User: The target is an acetyltransferase from Eubacteriales, or possibly one domain of it: MILDRCGNNVNICNMSSFSTRVETGNNSGIGYKAKITGPCTIGDNVIMGPEVYVFTKNHIIDDVNIPIKYQGSTEDKRVYIGNDCWIGCRAMLMPGVKIGKGAVVGAGAVVTKDVPDFAVVCGGYQLRF

The starting design is a 63-residue minibinder: SFRAEVLNDPRWRELMRELRKVTVGSEDLKTLQEMSRKIVEEMISFMRETFPEYKEEIEEMIQ

Backbone model:
């Protein structure tokens, strides 16, 4: 299992799958059954719950008369997870999102937009500092 | 600033610690989401009660 960059004291849980384009800082973890489909930068002291899913691409479907395989996909858009973030179980991070430092992403949250530093995205709320 | 006062308040830090524990807890997803909602509602109540002079800023923060 090879990371592009890896800090000290990194915990990678069983059954996780991730791209070779993943970087981690110090004291961070990749959770049980996590799936990181492309480039992702994980900062220091990041806690990740089980079954977190990181997408970095979307498929392009512009012409219904052409099979999907000939219509291409977007380029990989790197996902960034800042220092001291807590990413809840079964959270989904969409391509290109940047999660600010100290943010909490709640269990089952679907993150489609950048999350500011120290923000809370959970429980049906977004508390934006 | 208002934000610095909230982020450094002992009660806010305690609520954030509780929320973090729930965020990575071992309960089923529906239970974790419900527990998280209650904690966030308490965070909102705390801000409204403790910083009433910042009412407009608090309401802008919540989405």
């Amino acid at each position: 299992m090879i990371l592009d960059r890896c800090g000290n004291n990194v915990n990678i849980c069983n059954m996780s799958s991730f791209s070779t384009r993943v970087e981690t800082g110090n004291n961070s973890g990749i959770g049980y059954k996590a799936k990181i489909t492309g480039p992702c930068t994980i900062g220091d002291n990041v806690i990740m719950g089980p079954e977190v899913y990181v997408f970095t691409k979307n498929h392009i479907i512009d012409d219904v008369n052409i099979p999907i395989k000939y219509q291409g996909s977007t380029e990989d858009k790197r996902v960034y997870i800042g220092n001291d973030c807590w990413i809840g179980c079964r959270a989904m991070l969409m391509p290109g999102v940047k999660i600010g430092k100290g943010a909490v992403v709640g269990a089952g949250a679907v993150v489609t937009k950048d999350v500011p530093d120290f923000a809370v995205v959970c429980g049906g709320y977004q508390l934006r500092f | 600033s208002f934000r610095a006062e909230v982020l450094n308040d002992p009660r806010w830090r305690e609520l954030m610690r509780e929320l973090r524990k729930v965020t990575v807890g071992s309960e089923d997803l529906k239970t974790l989401q419900e527990m998280s909602r209650k904690i966030v509602e308490e965070m909102i109540s705390f801000m409204r009660e403790t910083f009433p002079e910042y009412k407009e800023e608090i309401e802008e923060m919540i989405q």

Where do they meet?

Reply: The site includes the target's strand residues Val120, Cys122 and Tyr125 to Leu127, and loop residues such as Trp86, Val104, Ala107 and Phe129. The binder's first helix lies by Phe129, its second reaches Trp86, its third runs from Ala107 to Leu127, and its C-terminal end follows Gln126 to Phe129. All structures and binding effects here are computed, not measured.

User: Would ordering M61Q/I62K give me a better binder than the starting design?

Reply: No, it is predicted to be worse. In the binder's fourth helix, Met61 rests against the target's Leu127, Arg128 and Phe129, with a backbone hydrogen bond to Arg128, while neighboring Ile62 touches Tyr125 and Leu127. The pose now shifts: Gln61 meets Gln126 and bonds to the Gly124 backbone, and Lys62 hardly reaches the target. Losing hydrophobic cover probably hurts, though neither substitution can be singled out.

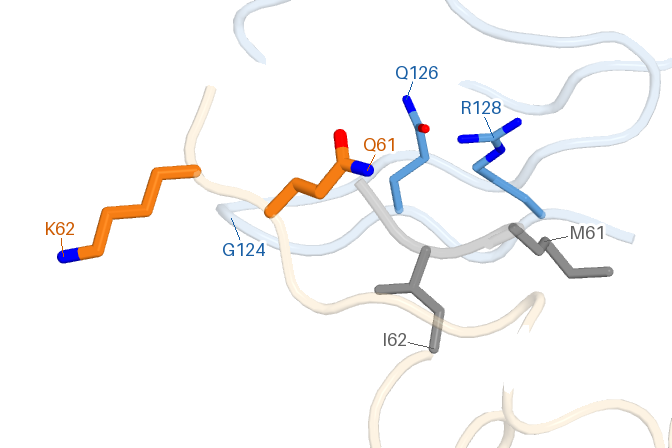
M61Q/I62K near the target's Gly124, Gln126 and Arg128, with the old binder laid onto the new pose, old side chains gray, new ones orange and target residues blue. These views use one predicted model apiece and draw its polar contacts as dashes; the text counts only contacts that most of the models share.

User: Is E41Y a stronger or weaker binder than the working design, still our starting sequence?

Reply: Weaker, by prediction. Glu41, in the third helix, lies against the target's Tyr125 and hydrogen-bonds to it. A bulky ring may fit poorly there, but the variant cannot be placed reliably enough to tell.

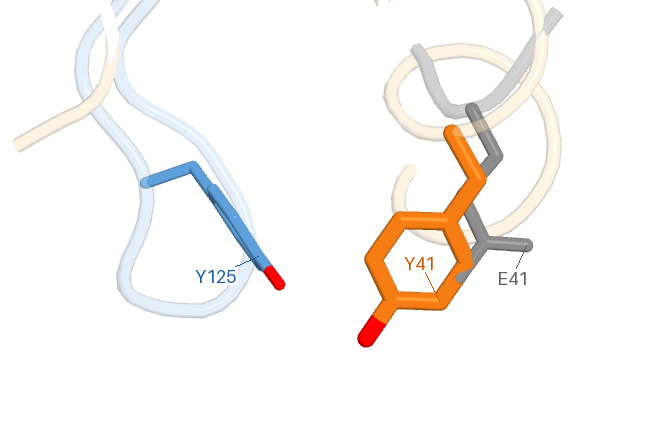
E41Y beside the target's Tyr125.

User: Would I62F bind less well?

Reply: Yes, that is the expectation. Ile62 fits against the target's Tyr125 and Leu127, whereas phenylalanine leaves the binding pose uncertain. Being hydrophobic is apparently not enough, and shape may matter too.

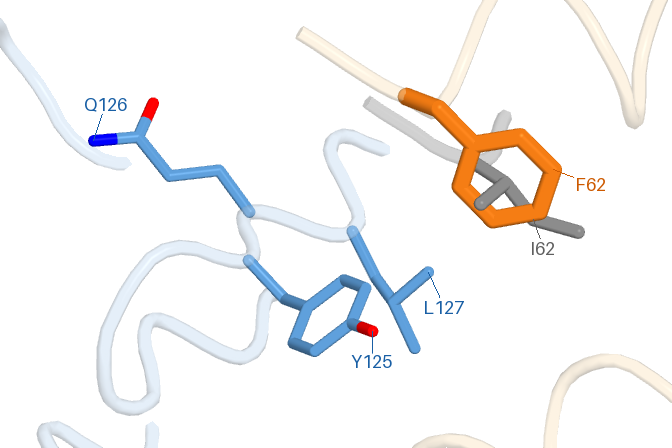
I62F with the target's Tyr125, Gln126 and Leu127.

User: Is binding enhanced by M16V/V40A?

Reply: No, predicted binding is essentially unaltered. In the second helix, Met16 reaches the target's Val120, while the shorter Val16 only grazes Val104. In the third, Ala40 keeps valine's contact with Tyr125 but loses Leu127. Gains elsewhere, including a hydrogen bond from the binder's Gln33 to the Gly108 backbone, may balance the losses.

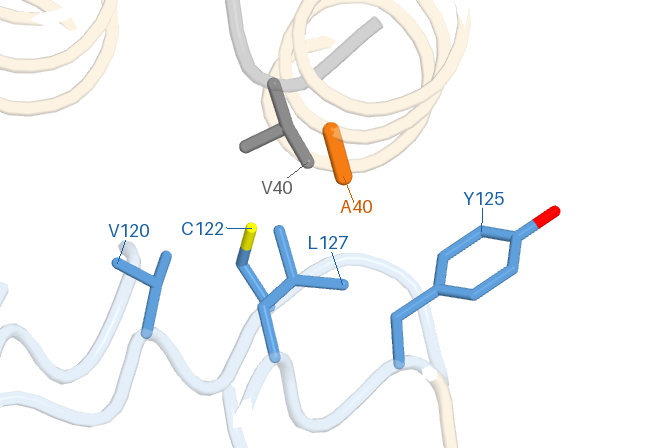
V40A among the target's Val120, Cys122, Tyr125 and Leu127.

User: Would T23F give me a better binder?

Reply: No, a worse one in the predictions. Thr23, in the second helix, touches the target's Trp86 and Val104. Phenylalanine adds Gly88, Val105, Gly106 and Cys122, but the binder's Leu19 loses Val104 and Val120, and its Val24 loses Ile47. The ring seems to win contacts at its neighbors' expense.

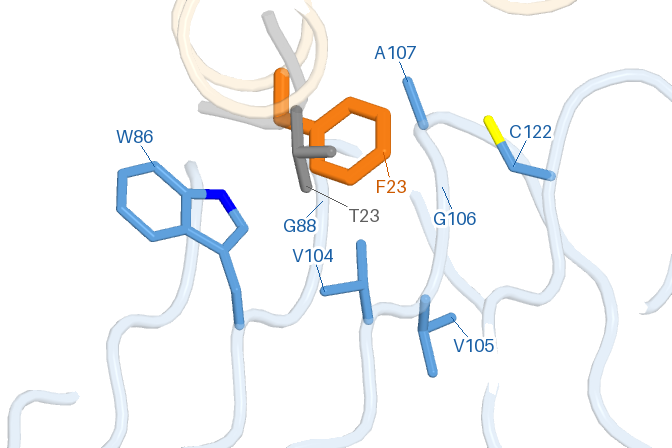
T23F amid the target's Trp86, Gly88, Val104 to Ala107 and Cys122.

User: Is V6P stronger or weaker?

Reply: Far weaker, as modelled. Val6, in the first helix, leans on the target's Phe129, and the variant has no dependable pose. Proline lacks the backbone NH that a helix uses for hydrogen bonding, so it may distort this segment.

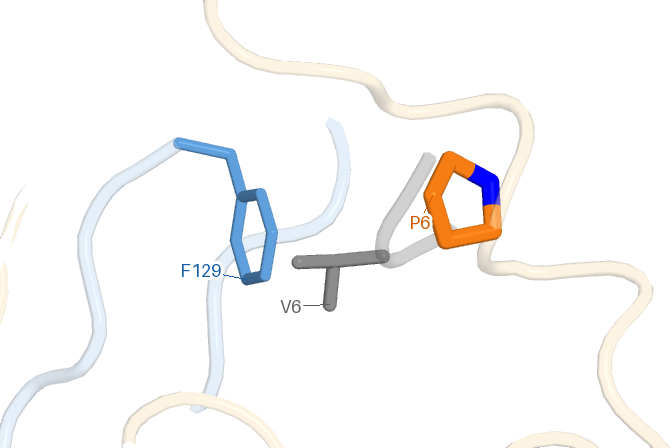
V6P near the target's Phe129, with the variant laid onto the earlier pose.

User: Would M61L bind less well?

Reply: No, it is expected to bind about as well. Leucine keeps methionine's contacts with the target's Leu127, Arg128 and Phe129, although the backbone hydrogen bond goes and the binder's Met43 loses Leu127. This suggests that hydrophobic cover matters more here than that bond.

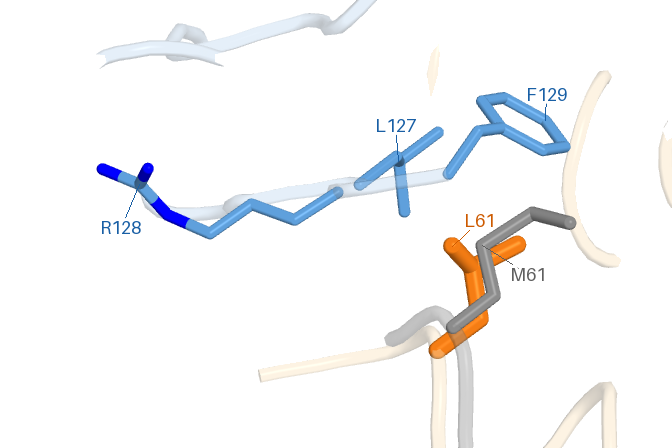
M61L against the target's Leu127, Arg128 and Phe129.

User: Does V24I enhance binding?

Reply: No, computed binding hardly changes. At the end of the second helix, isoleucine touches the target's Ile47 and Trp86 just as valine does, so the extra carbon seems simply tolerated. The binder's Gln63 gains a hydrogen bond to Arg128, without evident benefit.

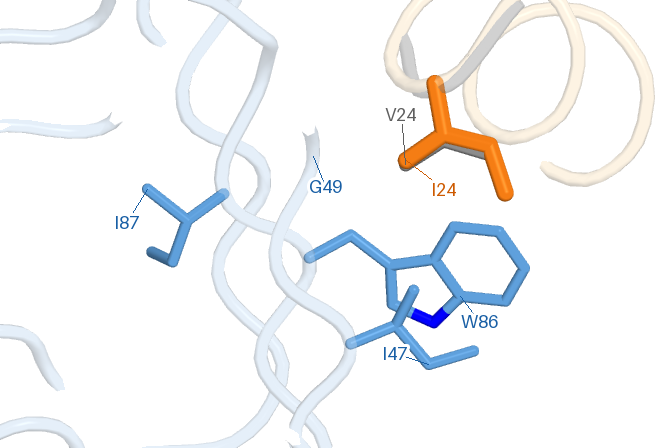
V24I beside the target's Ile47, Gly49, Trp86 and Ile87.

User: Would ordering L19I/L29E get me a better binder?

Reply: No, the prediction is far worse. Leu19, in the second helix, nestles among the target's Val104, Val120 and Cys122, and Leu29, in the third, covers Ala107. The variant's position is unresolved. Isoleucine's branching near the backbone, glutamate's charge on a nonpolar surface, or both could be responsible.

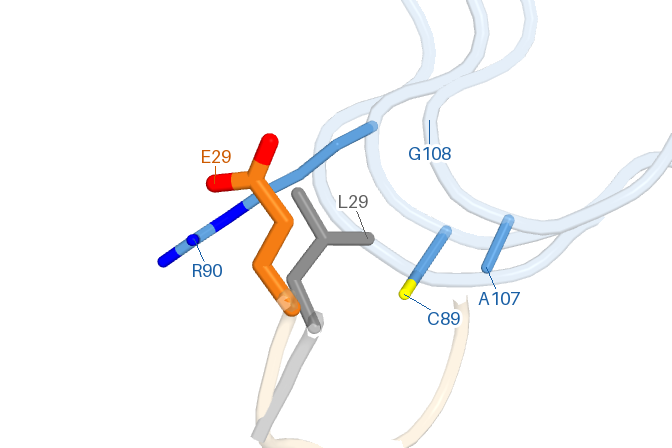
L29E near the target's Cys89, Arg90, Ala107 and Gly108, with the variant laid onto the earlier pose.

User: Is R37Y stronger or weaker than the working design?

Reply: It is predicted to be weaker. Arg37, in the third helix, hydrogen-bonds to the backbone of the target's Gly123. Tyrosine touches Gly123 and Cys122 without that bond, and the binder's Leu19 loses Cys122. A flexible hydrogen-bond donor may suit this exposed backbone better than a rigid ring.

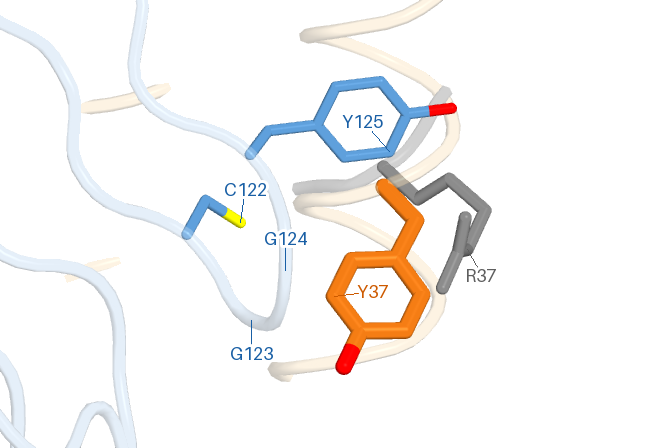
R37Y alongside the target's Cys122 to Tyr125.

User: Would V6D bind less well?

Reply: Yes, far less well by prediction, and its pose is uncertain. Aspartate replaces valine's nonpolar contact with the target's Phe129 with a charge. Like proline, it also favors helices poorly, so both results could reflect lost packing or a destabilized helix.

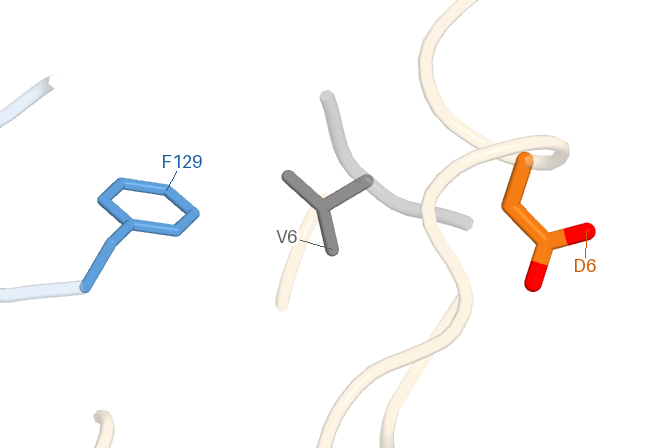
V6D near the target's Phe129, with the variant laid onto the earlier pose.

User: Is binding enhanced by R20F?

Reply: No, modelled binding is diminished. Both side chains reach the target's Trp86 from the second helix. Despite gains at Arg90 and Gly108, the binder's Leu7, Met16 and Leu19 lose Phe118, Val120 and Val104, respectively. Arginine may suit tryptophan's electron-rich ring better while leaving those neighbors in place.

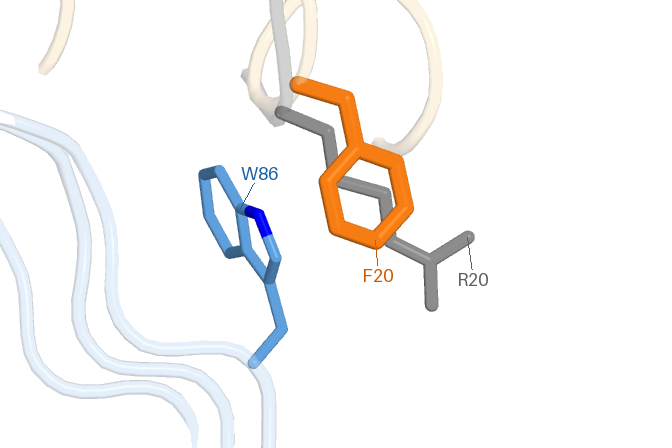
R20F beside the target's Trp86, with the old binder laid onto the new pose.

User: Would V40A alone give me a better binder?

Reply: Yes, it is predicted to be better, and it becomes the working design. Position 40 trades the target's Leu127 for Cys122 and keeps Tyr125. The binder's Met16, Val22 and Glu27 gain contacts, while Leu7 and Leu19 lose some. Alanine favors helices and may let this one settle differently. The comparison also suggests that M16V cancels the benefit in the earlier pair.

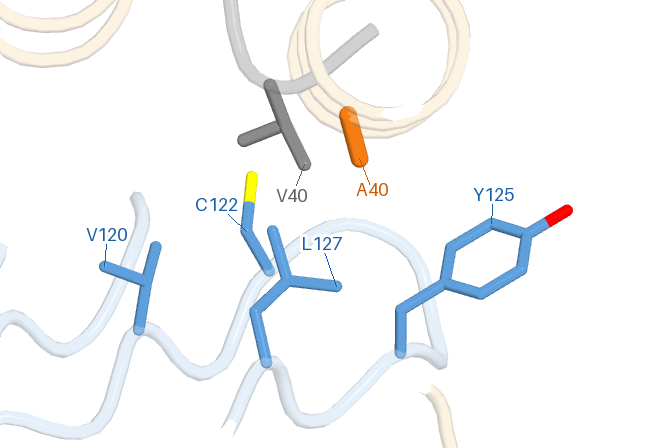
V40A with the target's Val120, Cys122, Tyr125 and Leu127.

User: Is R3Q/S36E stronger or weaker than that?

Reply: Far stronger in the predictions, so both substitutions join V40A in the working design. In the first helix, Gln3 touches the target's Phe129 as arginine does. In the third, Glu36 keeps serine's hydrogen bond to the Ala107 backbone and also lies along Gly106, Ala107 and Cys122. The binder's Phe2 gains Phe129, Leu7 regains Phe118 and Leu19 regains Val104, while contacts with Arg90 go. Glutamate's longer reach is a plausible contributor, but neither substitution is tested alone.

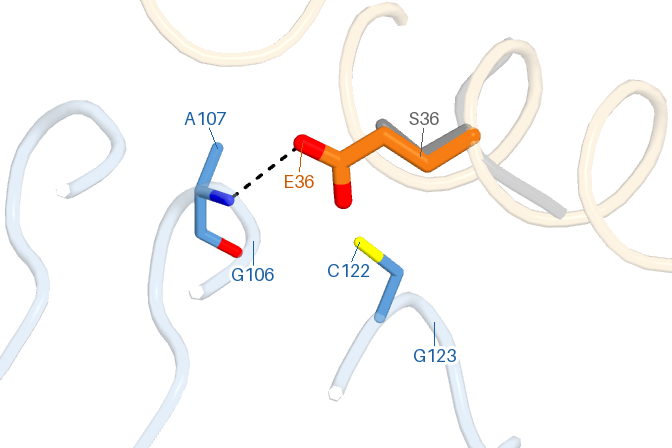
S36E among the target's Gly106, Ala107, Cys122 and Gly123, with the old binder laid onto the new pose.

User: Would A40Y/E41L bind less well than this working design?

Reply: No, about as well, as computed. Ala40 touches the target's Tyr125, while Tyr40 extends to Gln126 and Leu127 and hydrogen-bonds to the Gln126 backbone. Leu41 gives up glutamate's bond to Tyr125 and finds no lasting partner. These effects may cancel, and position 40 can evidently hold a large residue in this pairing. Neither substitution is kept.

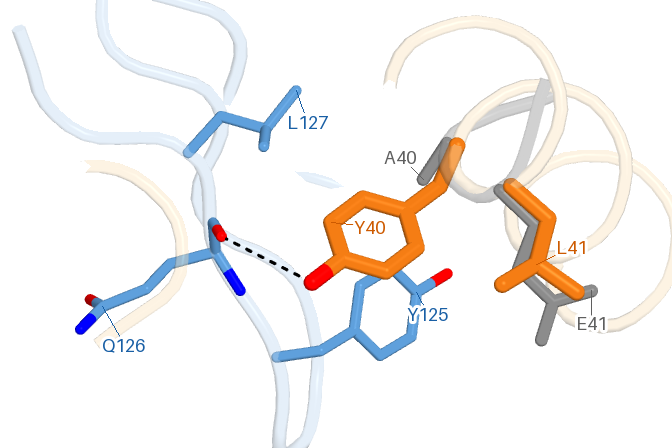
A40Y/E41L by the target's Tyr125, Gln126 and Leu127.

User: Does V24H enhance binding?

Reply: No, it is expected to diminish it. Val24 now touches the target's Gly49 and Trp86. Histidine keeps both, adds Ile47 and hydrogen-bonds to the Gly49 and Ile87 backbones, so the contacts don't explain the decline. Burying a polar ring may cost more than those bonds repay.

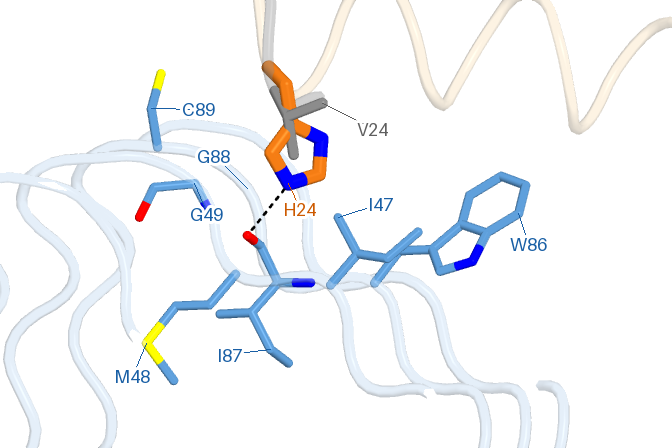
V24H among the target's Ile47 to Gly49 and Trp86 to Cys89.

User: Would ordering K21E/I44M give me a better binder?

Reply: No, a worse one is predicted. Position 21, in the second helix, only brushes the target's Trp86 with either charge. Met44, in the third, touches Tyr125 and Leu127 as isoleucine does. The contacts offer no explanation, and either substitution could be responsible.

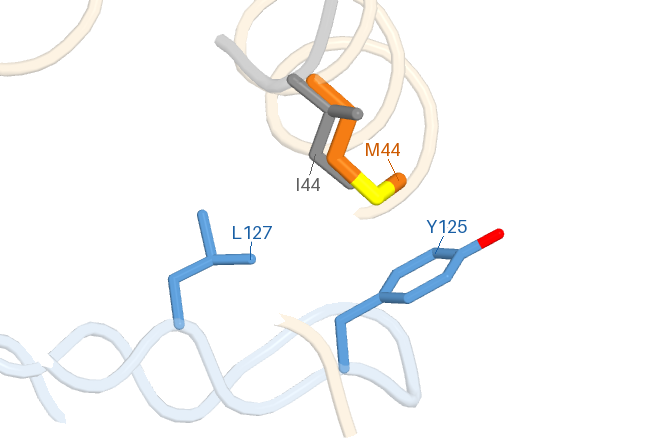
I44M against the target's Tyr125 and Leu127.

User: Is E41L/I44E stronger or weaker?

Reply: Far weaker, according to the modelling. Leu41 touches the target's Tyr125 without glutamate's hydrogen bond. Glu44 bonds to Tyr125 but abandons isoleucine's packing against it and Leu127. Since E41L is tolerated alongside A40Y, the charge at 44 is the likelier cause, though it is not isolated.

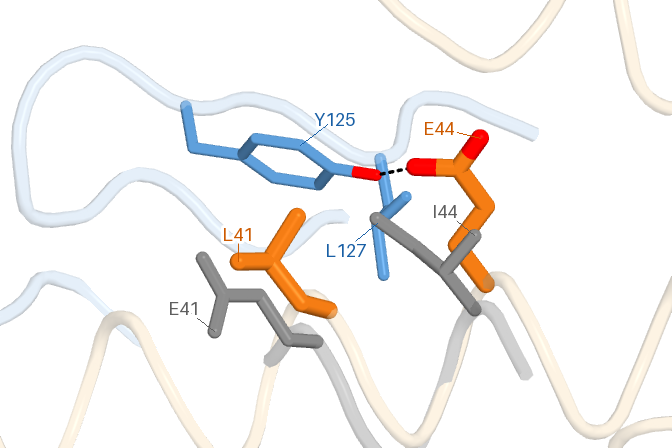
E41L/I44E beside the target's Tyr125 and Leu127.

User: Would M61E bind less well?

Reply: Yes, predicted binding is far poorer. Glutamate still touches the target's Arg128 and Phe129, but loses Leu127 and methionine's backbone bond to Arg128. Leucine loses that bond with little effect, which points to the charge and the missing Leu127 contact, despite the positive arginine nearby.

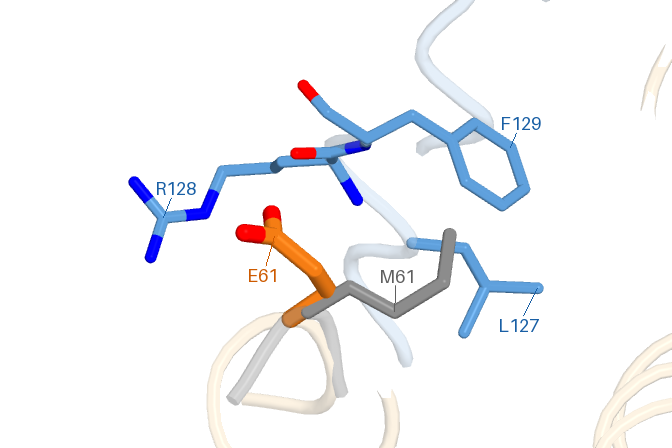
M61E with the target's Leu127, Arg128 and Phe129.

User: Which design is best overall?

Reply: R3Q/S36E/V40A, predicted to bind far better than the start, with a confidently modelled interface: SFQAEVLNDPRWRELMRELRKVTVGSEDLKTLQEMERKIAEEMISFMRETFPEYKEEIEEMIQ

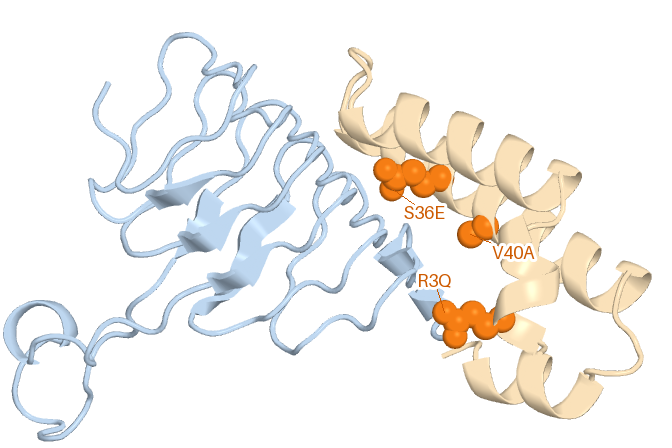
The whole final complex, with the target pale blue, the binder pale orange and side chains that differ from the start as orange spheres.

User: What does this target want from a binder?

Reply: The predictions favor broad, well-fitted hydrophobic cover. The binder's Phe2, Val6, Leu7 and Trp12 gather around the target's Phe129, and Met16 and Leu19 cover Val104 and Val120. Leu29 and Leu32 meet Ala107, while Met43, Ile44 and methionine or leucine at 61 cover Leu127. Near the target's Trp86, the preference is for Arg20, Thr23 and valine or isoleucine at 24.

Polar binder residues complete the modelled interface: Gln33 and Glu36 bond to the Ala107 backbone, Glu41 to Tyr125, and the Gln63 backbone to Gln126. Alanine is favored over valine at 40, and Gln3 with Glu36 is favored as a pair.

The predictions argue against proline or aspartate at 6, glutamate at 61 and probably 44, and the L19I/L29E pair. They also disfavor the aromatic rings tried at 20, 23, 24, 37, 41 and 62, even where these add contacts.